The target was the phosphonate C-P lyase system protein PhnG from Burkholderiales.

Target sequence: MTQAQCNARRDWLWALVHASRERLQSAATRMLAPHRFEGLREPETGLVMVRGRMGGTGDSFNLGEATVARCVQRLIDPQGLHFVGVGYRLGRDLELVRWIAQFDALLQHPAHQADLLRSFIDPLRDEIHATRAAHAREVEASRVQFQTLDPQVAS

Starting binder: MTREEALERIRRAIRRAYAGDPERAREIVERVDRAYASSEDADEFIVALHDLFLRVFLEEGDVTFDLFTEMLDILGRYADED

Co-folded model of the target and the binder:
Amino acid sequence: MTQAQCNARRDWLWALVHASRERLQSAATRMLAPHRFEGLREPETGLVMVRGRMGGTGDSFNLGEATVARCVQRLIDPQGLHFVGVGYRLGRDLELVRWIAQFDALLQHPAHQADLLRSFIDPLRDEIHATRAAHAREVEASRVQFQTLDPQVAS
Amino acid sequence: MTREEALERIRRAIRRAYAGDPERAREIVERVDRAYASSEDADEFIVALHDLFLRVFLEEGDVTFDLFTEMLDILGRYADED
Repeated sequence: MTQAQCNARRDWLWALVHASRERLQSAATRMLAPHRFEGLREPETGLVMVRGRMGGTGDSFNLGEATVARCVQRLIDPQGLHFVGVGYRLGRDLELVRWIAQFDALLQHPAHQADLLRSFIDPLRDEIHATRAAHAREVEASRVQFQTLDPQVAS
Repeated sequence: MTREEALERIRRAIRRAYAGDPERAREIVERVDRAYASSEDADEFIVALHDLFLRVFLEEGDVTFDLFTEMLDILGRYADED
């Protein structure tokens, strides 16, 4: 895999890891169904220790335990090429991590990569960035609005 | 790339990512070395490393997404070139 291919995998893994469940479910229904996969690590949950930093800059310390779901899948390729995908996400959603792993495997296949990047990954990445930008604006607006909060309740 | 070359690249990536904590780097490298020694072929090593890297990264909490994806890229090149 070339340097450009390594960067591409980093980018689609980022998008898959941050995608909403609804977005992944919709895409999986359309795009994964024609393919066969083998579980090298069936989806499972486990506990992990989440670490943080005191005051954002200090030494790391344990924040507590979190549940993680994880999965390893291989795309069944009739020519014997090895396309192994990985999936993880905080929480207990086993189907979600199976979809992430299957997409990661499928995206490595040269016959599918370009179409999936343009039709799925690129729009997904843009949606995630747009959502994060909108959330950042909401947090800033809420901070200002907090100083002038109207006590009126829901609609 | 050979299995041995993949192992050495992974070792270097870990040591670089944990340059500020060499004892932790050593611990993680030892777990990688045990996974290498206990695997009989490329597929077993890839699966063991995916499982190990996921545990190490999530259990550490501080392991960056960049290190994780770098290790996956090394494993992808290992599989493609064998």

All structures and binding effects described here were computed, and would need experiments to confirm them.

## Step 1: H50F and G76A

Together, H50F and G76A strengthened predicted binding, and this design became the parent. In the binder's third helix, His50 had rested on Val72 and Val86 of the target's sheet. Phenylalanine kept those contacts and also reached Arg70 and Tyr88, plausibly suiting this largely nonpolar patch better. Ala76, in the fourth helix, grazed the target's Arg9 and Gln108 and may have steadied its own helix, so either change could have helped.

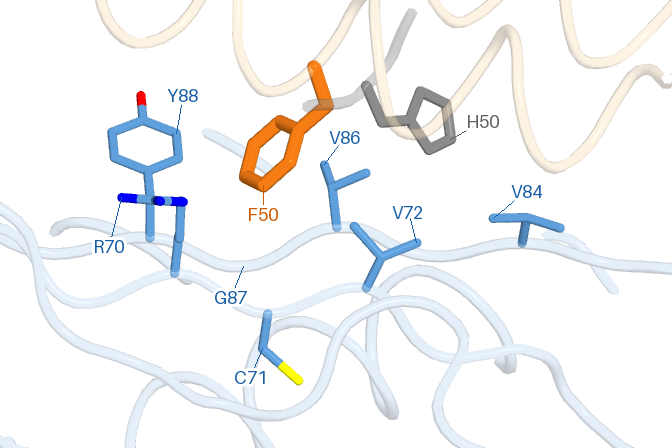
H50F, with the old side chain gray, the new one orange and target residues including Arg70, Val72, Val86 and Tyr88 blue. These views use one predicted model apiece and draw its polar contacts as dashes; the text goes by what most predictions agree on, which may be fewer bonds.

## Step 2: L58H and R77K

With L58H and R77K, predicted binding was much weaker. The binder's Leu58 had sat against the target's Val48 and Val68, and its Arg77 against Met1. The variant could not be placed reliably, leaving no new contacts to read, but a polar histidine seems ill suited to those valines.

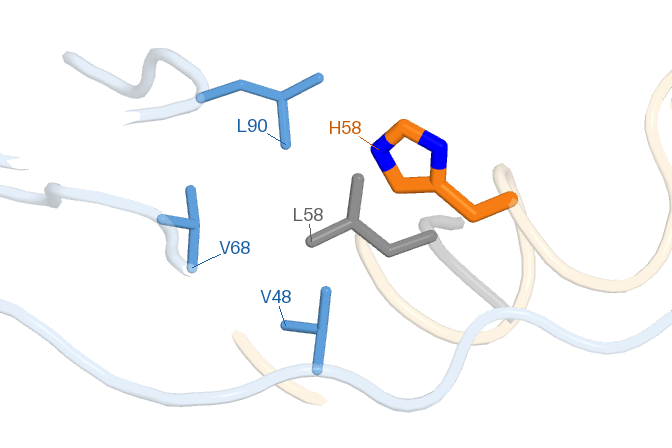
L58H beside the target's Val48, Val68 and Leu90.

## Step 3: D43V and L54M

D43V and L54M greatly weakened the modelled interaction, leaving the binder's position uncertain. Valine could not replace the salt bridge from the binder's Asp43 to the target's Arg74. Methionine put a more flexible chain where Leu54 had met the target's Arg70 and Tyr88. Either could have been responsible.

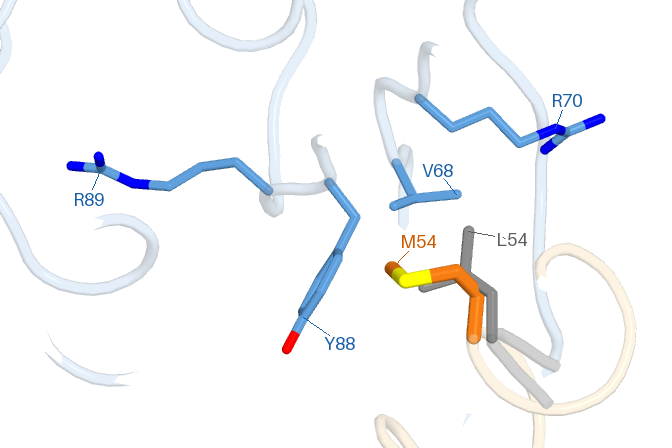
L54M near the target's Val68, Arg70 and Tyr88.

## Step 4: E59Y and T69S

Predicted binding fell sharply after E59Y and T69S. The binder's Glu59 had only brushed the target's Met49 and Arg51, while its Thr69 lay against Arg10. No dependable complex emerged, so the added ring and the lost methyl group both remained suspects.

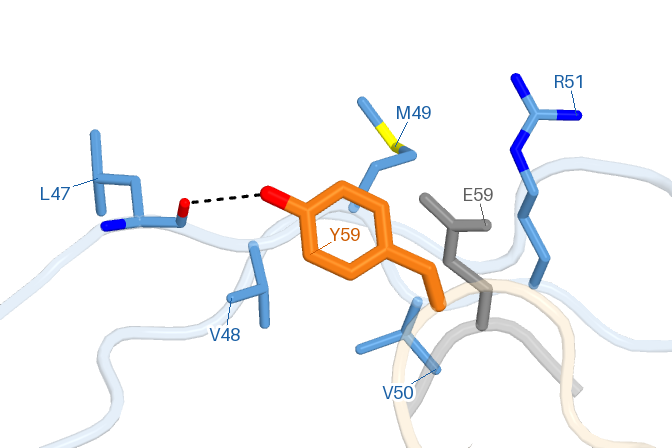
E59Y alongside the target's Val48, Met49 and Arg51.

## Step 5: D43T and R77N

The pair D43T and R77N also made predicted binding much weaker, with no clear binding mode. Threonine lacked the charge that paired the binder's Asp43 with the target's Arg74, and asparagine may have been too short to reach Met1. Both replacements of Asp43 had now fared badly, though neither was tested alone.

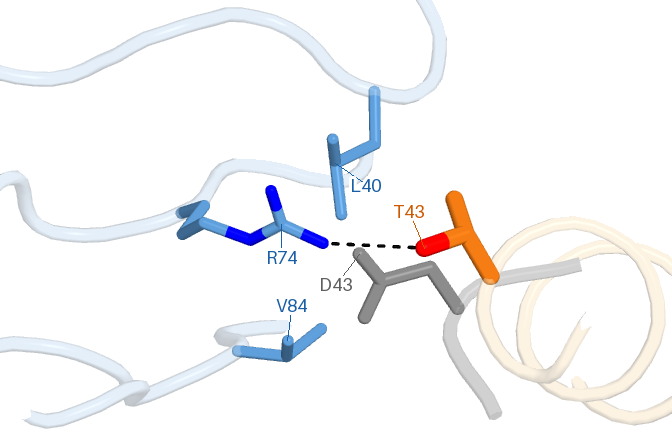
D43T with the target's Leu40, Arg74 and Val84.

## Step 6: L54G

L54G alone made the modelled interaction far weaker, and its geometry could not be trusted. Glycine removed the side chain that had leaned on the target's Arg70 and Tyr88, probably leaving a hollow and loosening the binder's third helix.

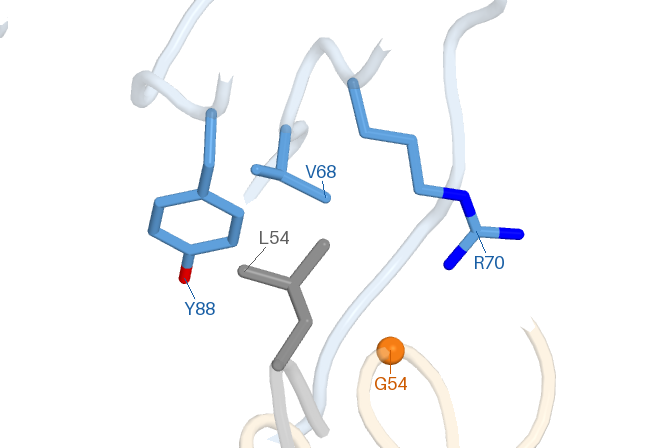
L54G facing the target's Val68, Arg70 and Tyr88.

## Step 7: L54Y and D80S

Combining L54Y with D80S gave much weaker predicted binding and no settled arrangement. The binder's Asp80 had only skimmed the target's His82, so the likelier cause was tyrosine, perhaps too bulky for leucine's place against the target's Arg70 and Tyr88.

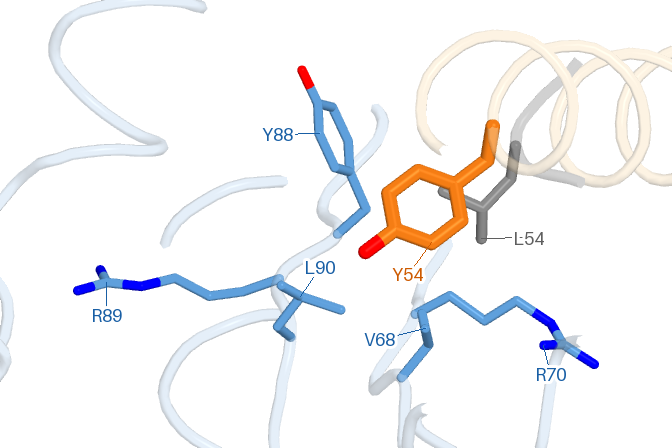
L54Y among the target's Val68, Arg70, Tyr88 and Leu90.

## Step 8: F50Q and D51E

After F50Q and D51E, the modelled interaction was far weaker and the docking unreliable. Glutamine put a polar group where the binder's Phe50 had covered the target's Val72 and Val86. Glutamate kept Asp51's charge, but its extra length may have upset the salt bridges to the target's Arg41 and Arg70.

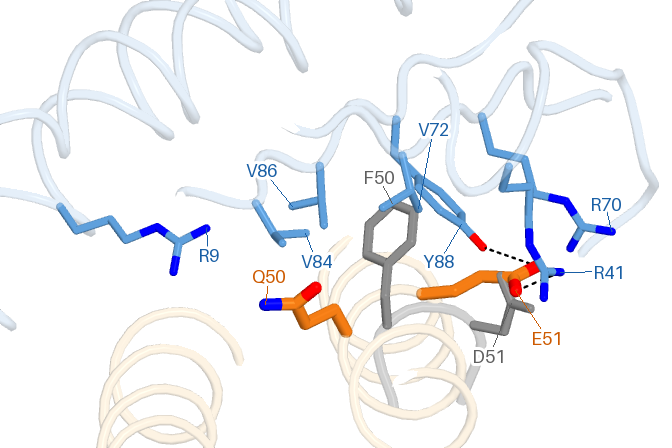
F50Q and D51E with the target's Arg41, Arg70, Val72, Val86 and Tyr88.

## Step 9: F65W and R77Y

F65W with R77Y weakened predicted binding. Like phenylalanine, the binder's Trp65 touched the target's Arg10, Leu13 and Trp14, and Tyr77 still met Met1. Trp65 also reached the target's Tyr88, while the binder's Phe50 lost it. The larger ring may have displaced a more useful contact, although R77Y could have contributed.

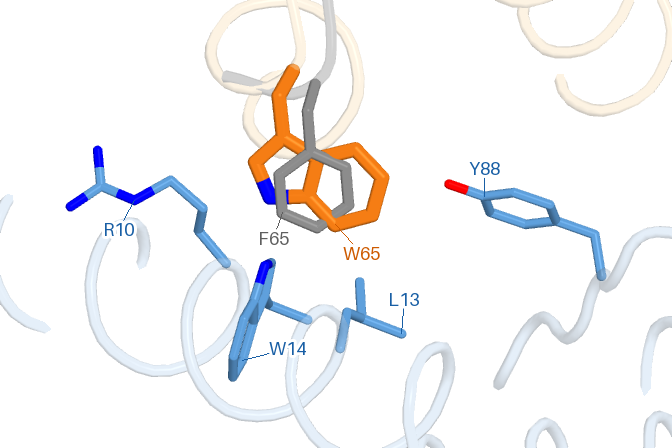
F65W beside the target's Arg10, Leu13, Trp14 and Tyr88.

## Step 10: D73M and D82N

D73M and D82N made predicted binding much stronger, and both were carried forward. The binder's Asp73 had touched Cys6 and Arg9 on the target's first helix; methionine added Met1 and Gln5. Its long, uncharged chain probably covered this surface better. Asn82, in the binder's tail, made no lasting contact, but removing its charge may also have mattered.

Elsewhere, the binder's Ala79 picked up the target's Val84 as Ile46 let it go, and its Phe65 left Leu13 and Trp14.

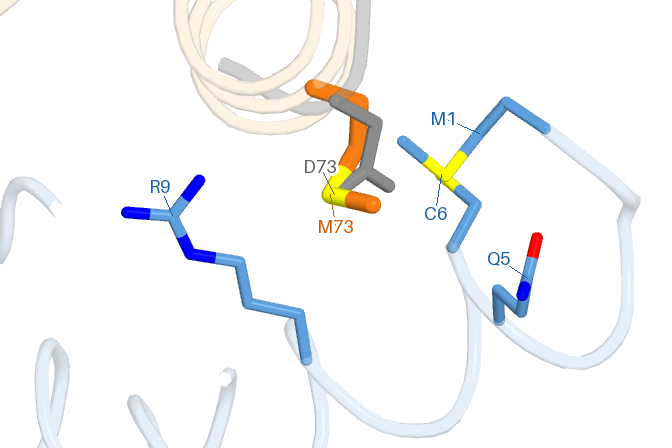
D73M with the target's Met1, Gln5, Cys6 and Arg9.

## Step 11: F50V and E59I

The modelled interaction weakened greatly with F50V and E59I. The binder's Val50 still touched the target's Val72 and Val86 but fell short of Arg70 and Tyr88. Ile59 traded glutamate's glancing contacts for the target's Val48, which the binder's Leu58 lost as neighboring contacts rearranged. Losing the ring's broad coverage is a plausible, though unisolated, cause.

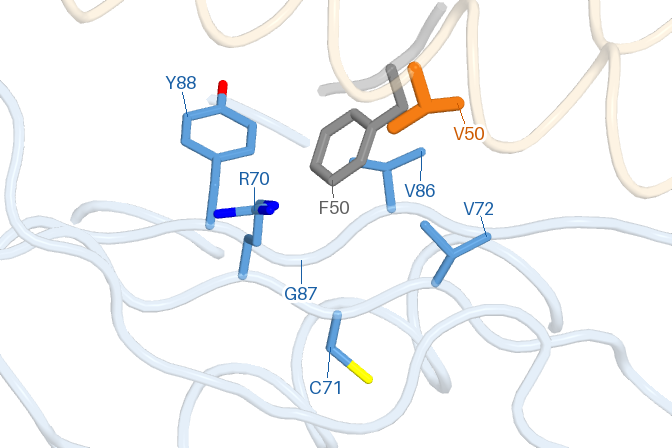
F50V against the target's Arg70, Val72, Val86 and Tyr88.

## Step 12: D51K

On its own, D51K left predicted binding far weaker, without a credible complex. The binder's aspartate had bridged the target's Arg41 and Arg70, and a positive lysine would be expected to repel both.

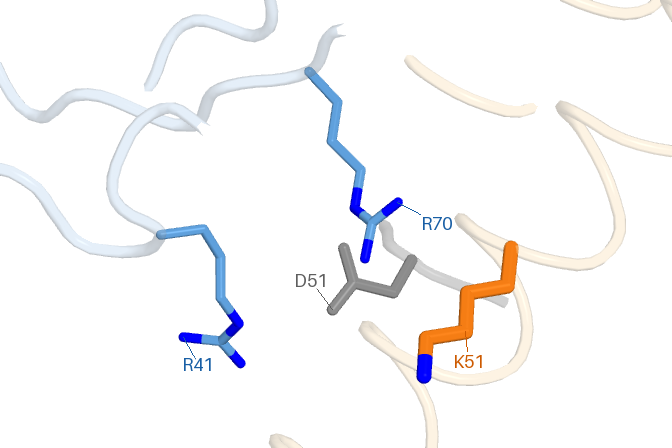
D51K near the target's Arg41 and Arg70.

## Step 13: A76F

A76F sharply weakened the modelled interaction. The binder's alanine had lightly touched the target's Arg9 and Gln108. The variant's placement was uncertain, but the gap there was probably too narrow for a ring.

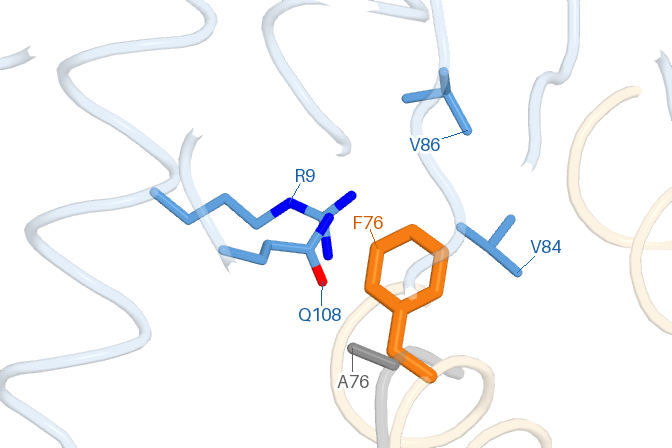
A76F amid the target's Arg9, Val84, Val86 and Gln108.

## Step 14: T69E and D80H

With T69E and D80H, predicted binding was weaker. The binder's Glu69 kept threonine's contact with the target's Arg10 and added a salt bridge. His80, where aspartate had made only fleeting contact, lay against the target's Leu81 and Phe83 and hydrogen-bonded to the His82 backbone. These gains do not explain the outcome.

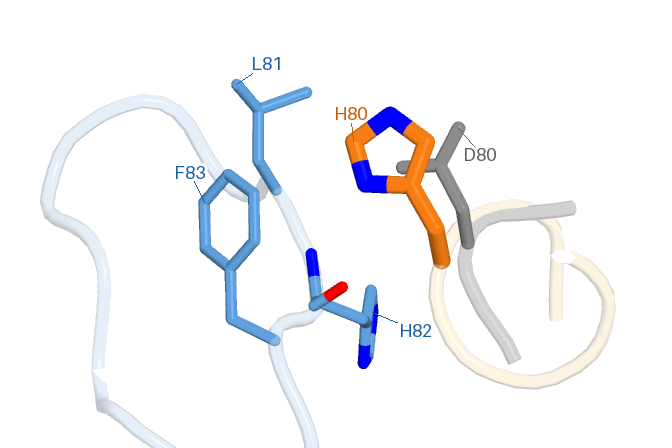
D80H beside the target's Leu81, His82 and Phe83.

## Step 15: D51N

Predicted binding became much weaker with D51N, and the binder found no reliable position. Asparagine nearly matches aspartate in shape but cannot form salt bridges with the target's Arg41 and Arg70. Taken with D51K, this pointed to a need for negative charge.

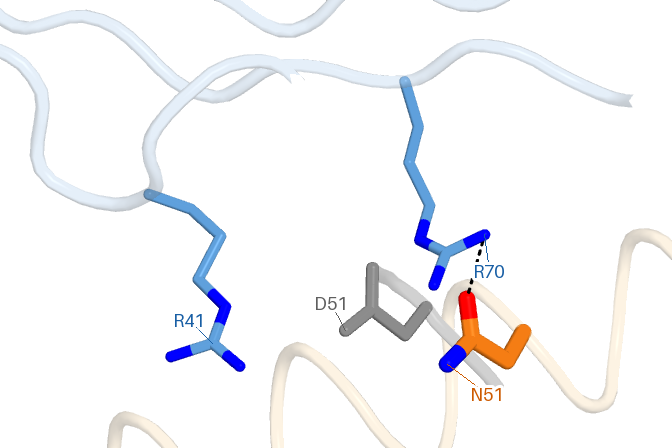
D51N with the target's Arg41 and Arg70.

## Step 16: F65Y and D80A

F65Y and D80A strengthened the modelled interaction, giving a new parent. The binder's Tyr65 lay against the target's Arg10 as phenylalanine had, while Ala80 grazed His82 but no longer Leu81. The contacts reveal little; a hydroxyl might suit the arginine's polar surroundings, or alanine might stabilize the helix.

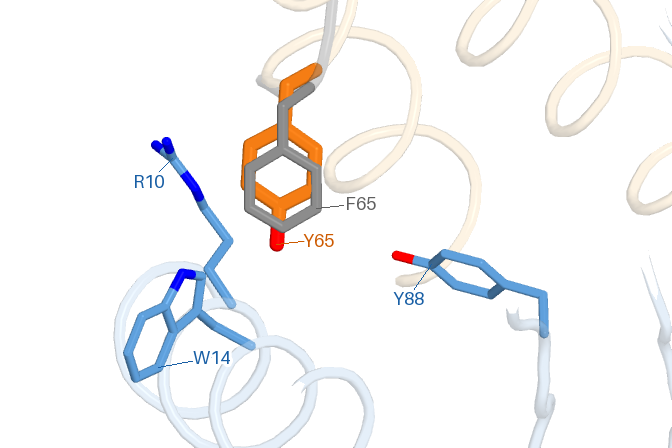
F65Y near the target's Arg10, Trp14 and Tyr88.

## Step 17: L72F and R77A

Making L72F and R77A weakened predicted binding greatly. The binder's Phe72 retained leucine's contact with the target's Val86 and its backbone hydrogen bond with Arg9, but Ala77 lost Met1. Farther away, the binder's Val47 left the target's Val72 and its Glu59 left Met49, suggesting that the larger ring may have shifted the binder.

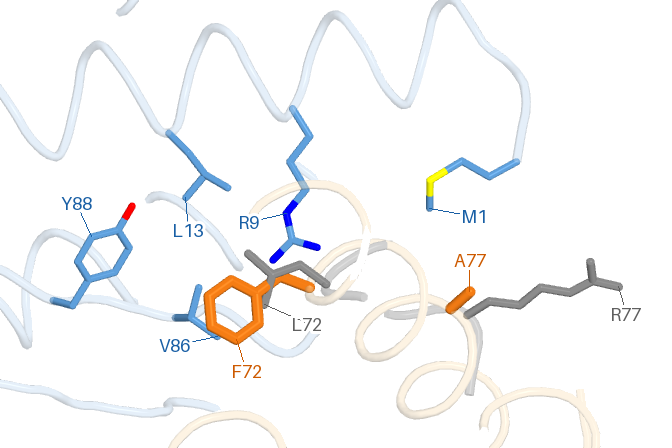
L72F and R77A with the target's Met1, Arg9, Leu13 and Val86.

## Step 18: L54F

L54F made the modelled interaction much weaker. The ring kept leucine's contacts with the target's Arg70 and Tyr88 and reached Val68. However, the binder's Leu58 lost Val68, its Val47 lost Val72, and its Arg55 lost a hydrogen bond to the Leu47 backbone. The extra bulk apparently unseated its neighbors, consistent with a site sized for leucine.

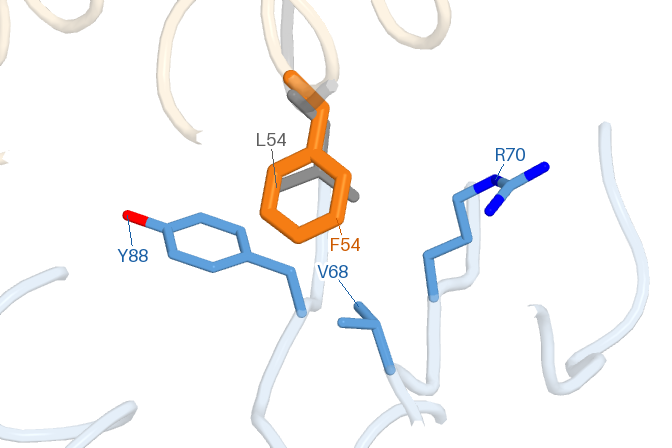
L54F against the target's Val68, Arg70 and Tyr88.

## Step 19: T69I

With T69I, predicted binding was stronger, and the change was kept. Isoleucine met the target's Arg10 just as threonine had, while the binder's Glu59 lost a backbone hydrogen bond with the target's Arg51. The contacts do not account for the gain, but a larger nonpolar group may cover the arginine's hydrocarbon stem better than threonine, serine or glutamate.

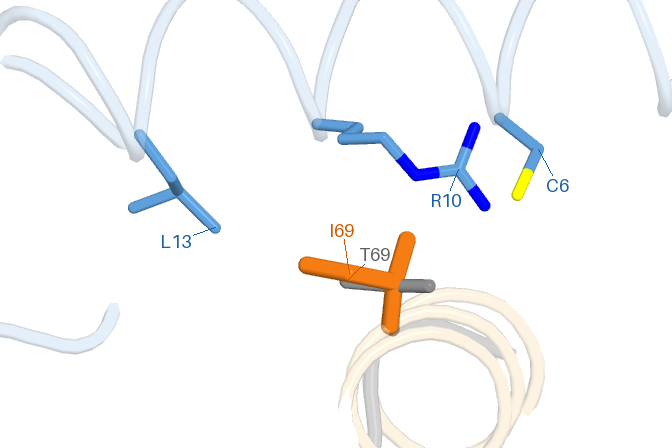
T69I beside the target's Cys6, Arg10 and Leu13.

## The final design

Step 19 gave the best design, carrying H50F, F65Y, T69I, D73M, G76A, D80A and D82N. Its interface was modelled with confidence, and its predicted binding was much stronger than the starting binder's.

Final binder: MTREEALERIRRAIRRAYAGDPERAREIVERVDRAYASSEDADEFIVALFDLFLRVFLEEGDVTYDLFIEMLMILARYAAEN

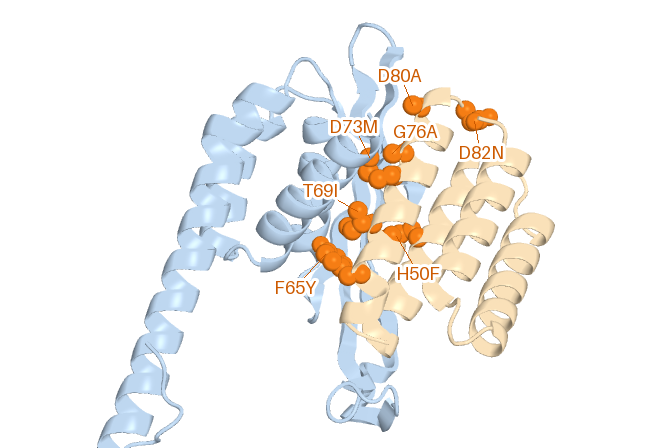
The final complex, with the target pale blue, the binder pale orange and side chains that differ from the start as orange spheres.

## What the target wants

Against the target's sheet, the predictions favor a closely fitted nonpolar face on the binder's third helix: phenylalanine at 50 over Val72 and Val86, leucine at 54 against Arg70 and Tyr88, and leucine at 58 on Val48 and Val68. Acidic residues complete that face, with aspartate at 51 between the target's Arg41 and Arg70, and probably aspartate at 43 for Arg74.

On the binder's fourth helix, they favor isoleucine at 69 and tyrosine at 65 against the target's Arg10, alongside the salt bridge from the binder's Asp66. Methionine suits 73, along the target's Cys6 and Arg9, with leucine at 72 on Val86 and a small residue at 76. The preferences at 43, 50, 58, 65, 72 and 73 rest on paired changes and are less certain.

The predictions argue most clearly against neutralizing or reversing the charge at binder position 51, emptying or overfilling 54, and putting a bulky ring at 76.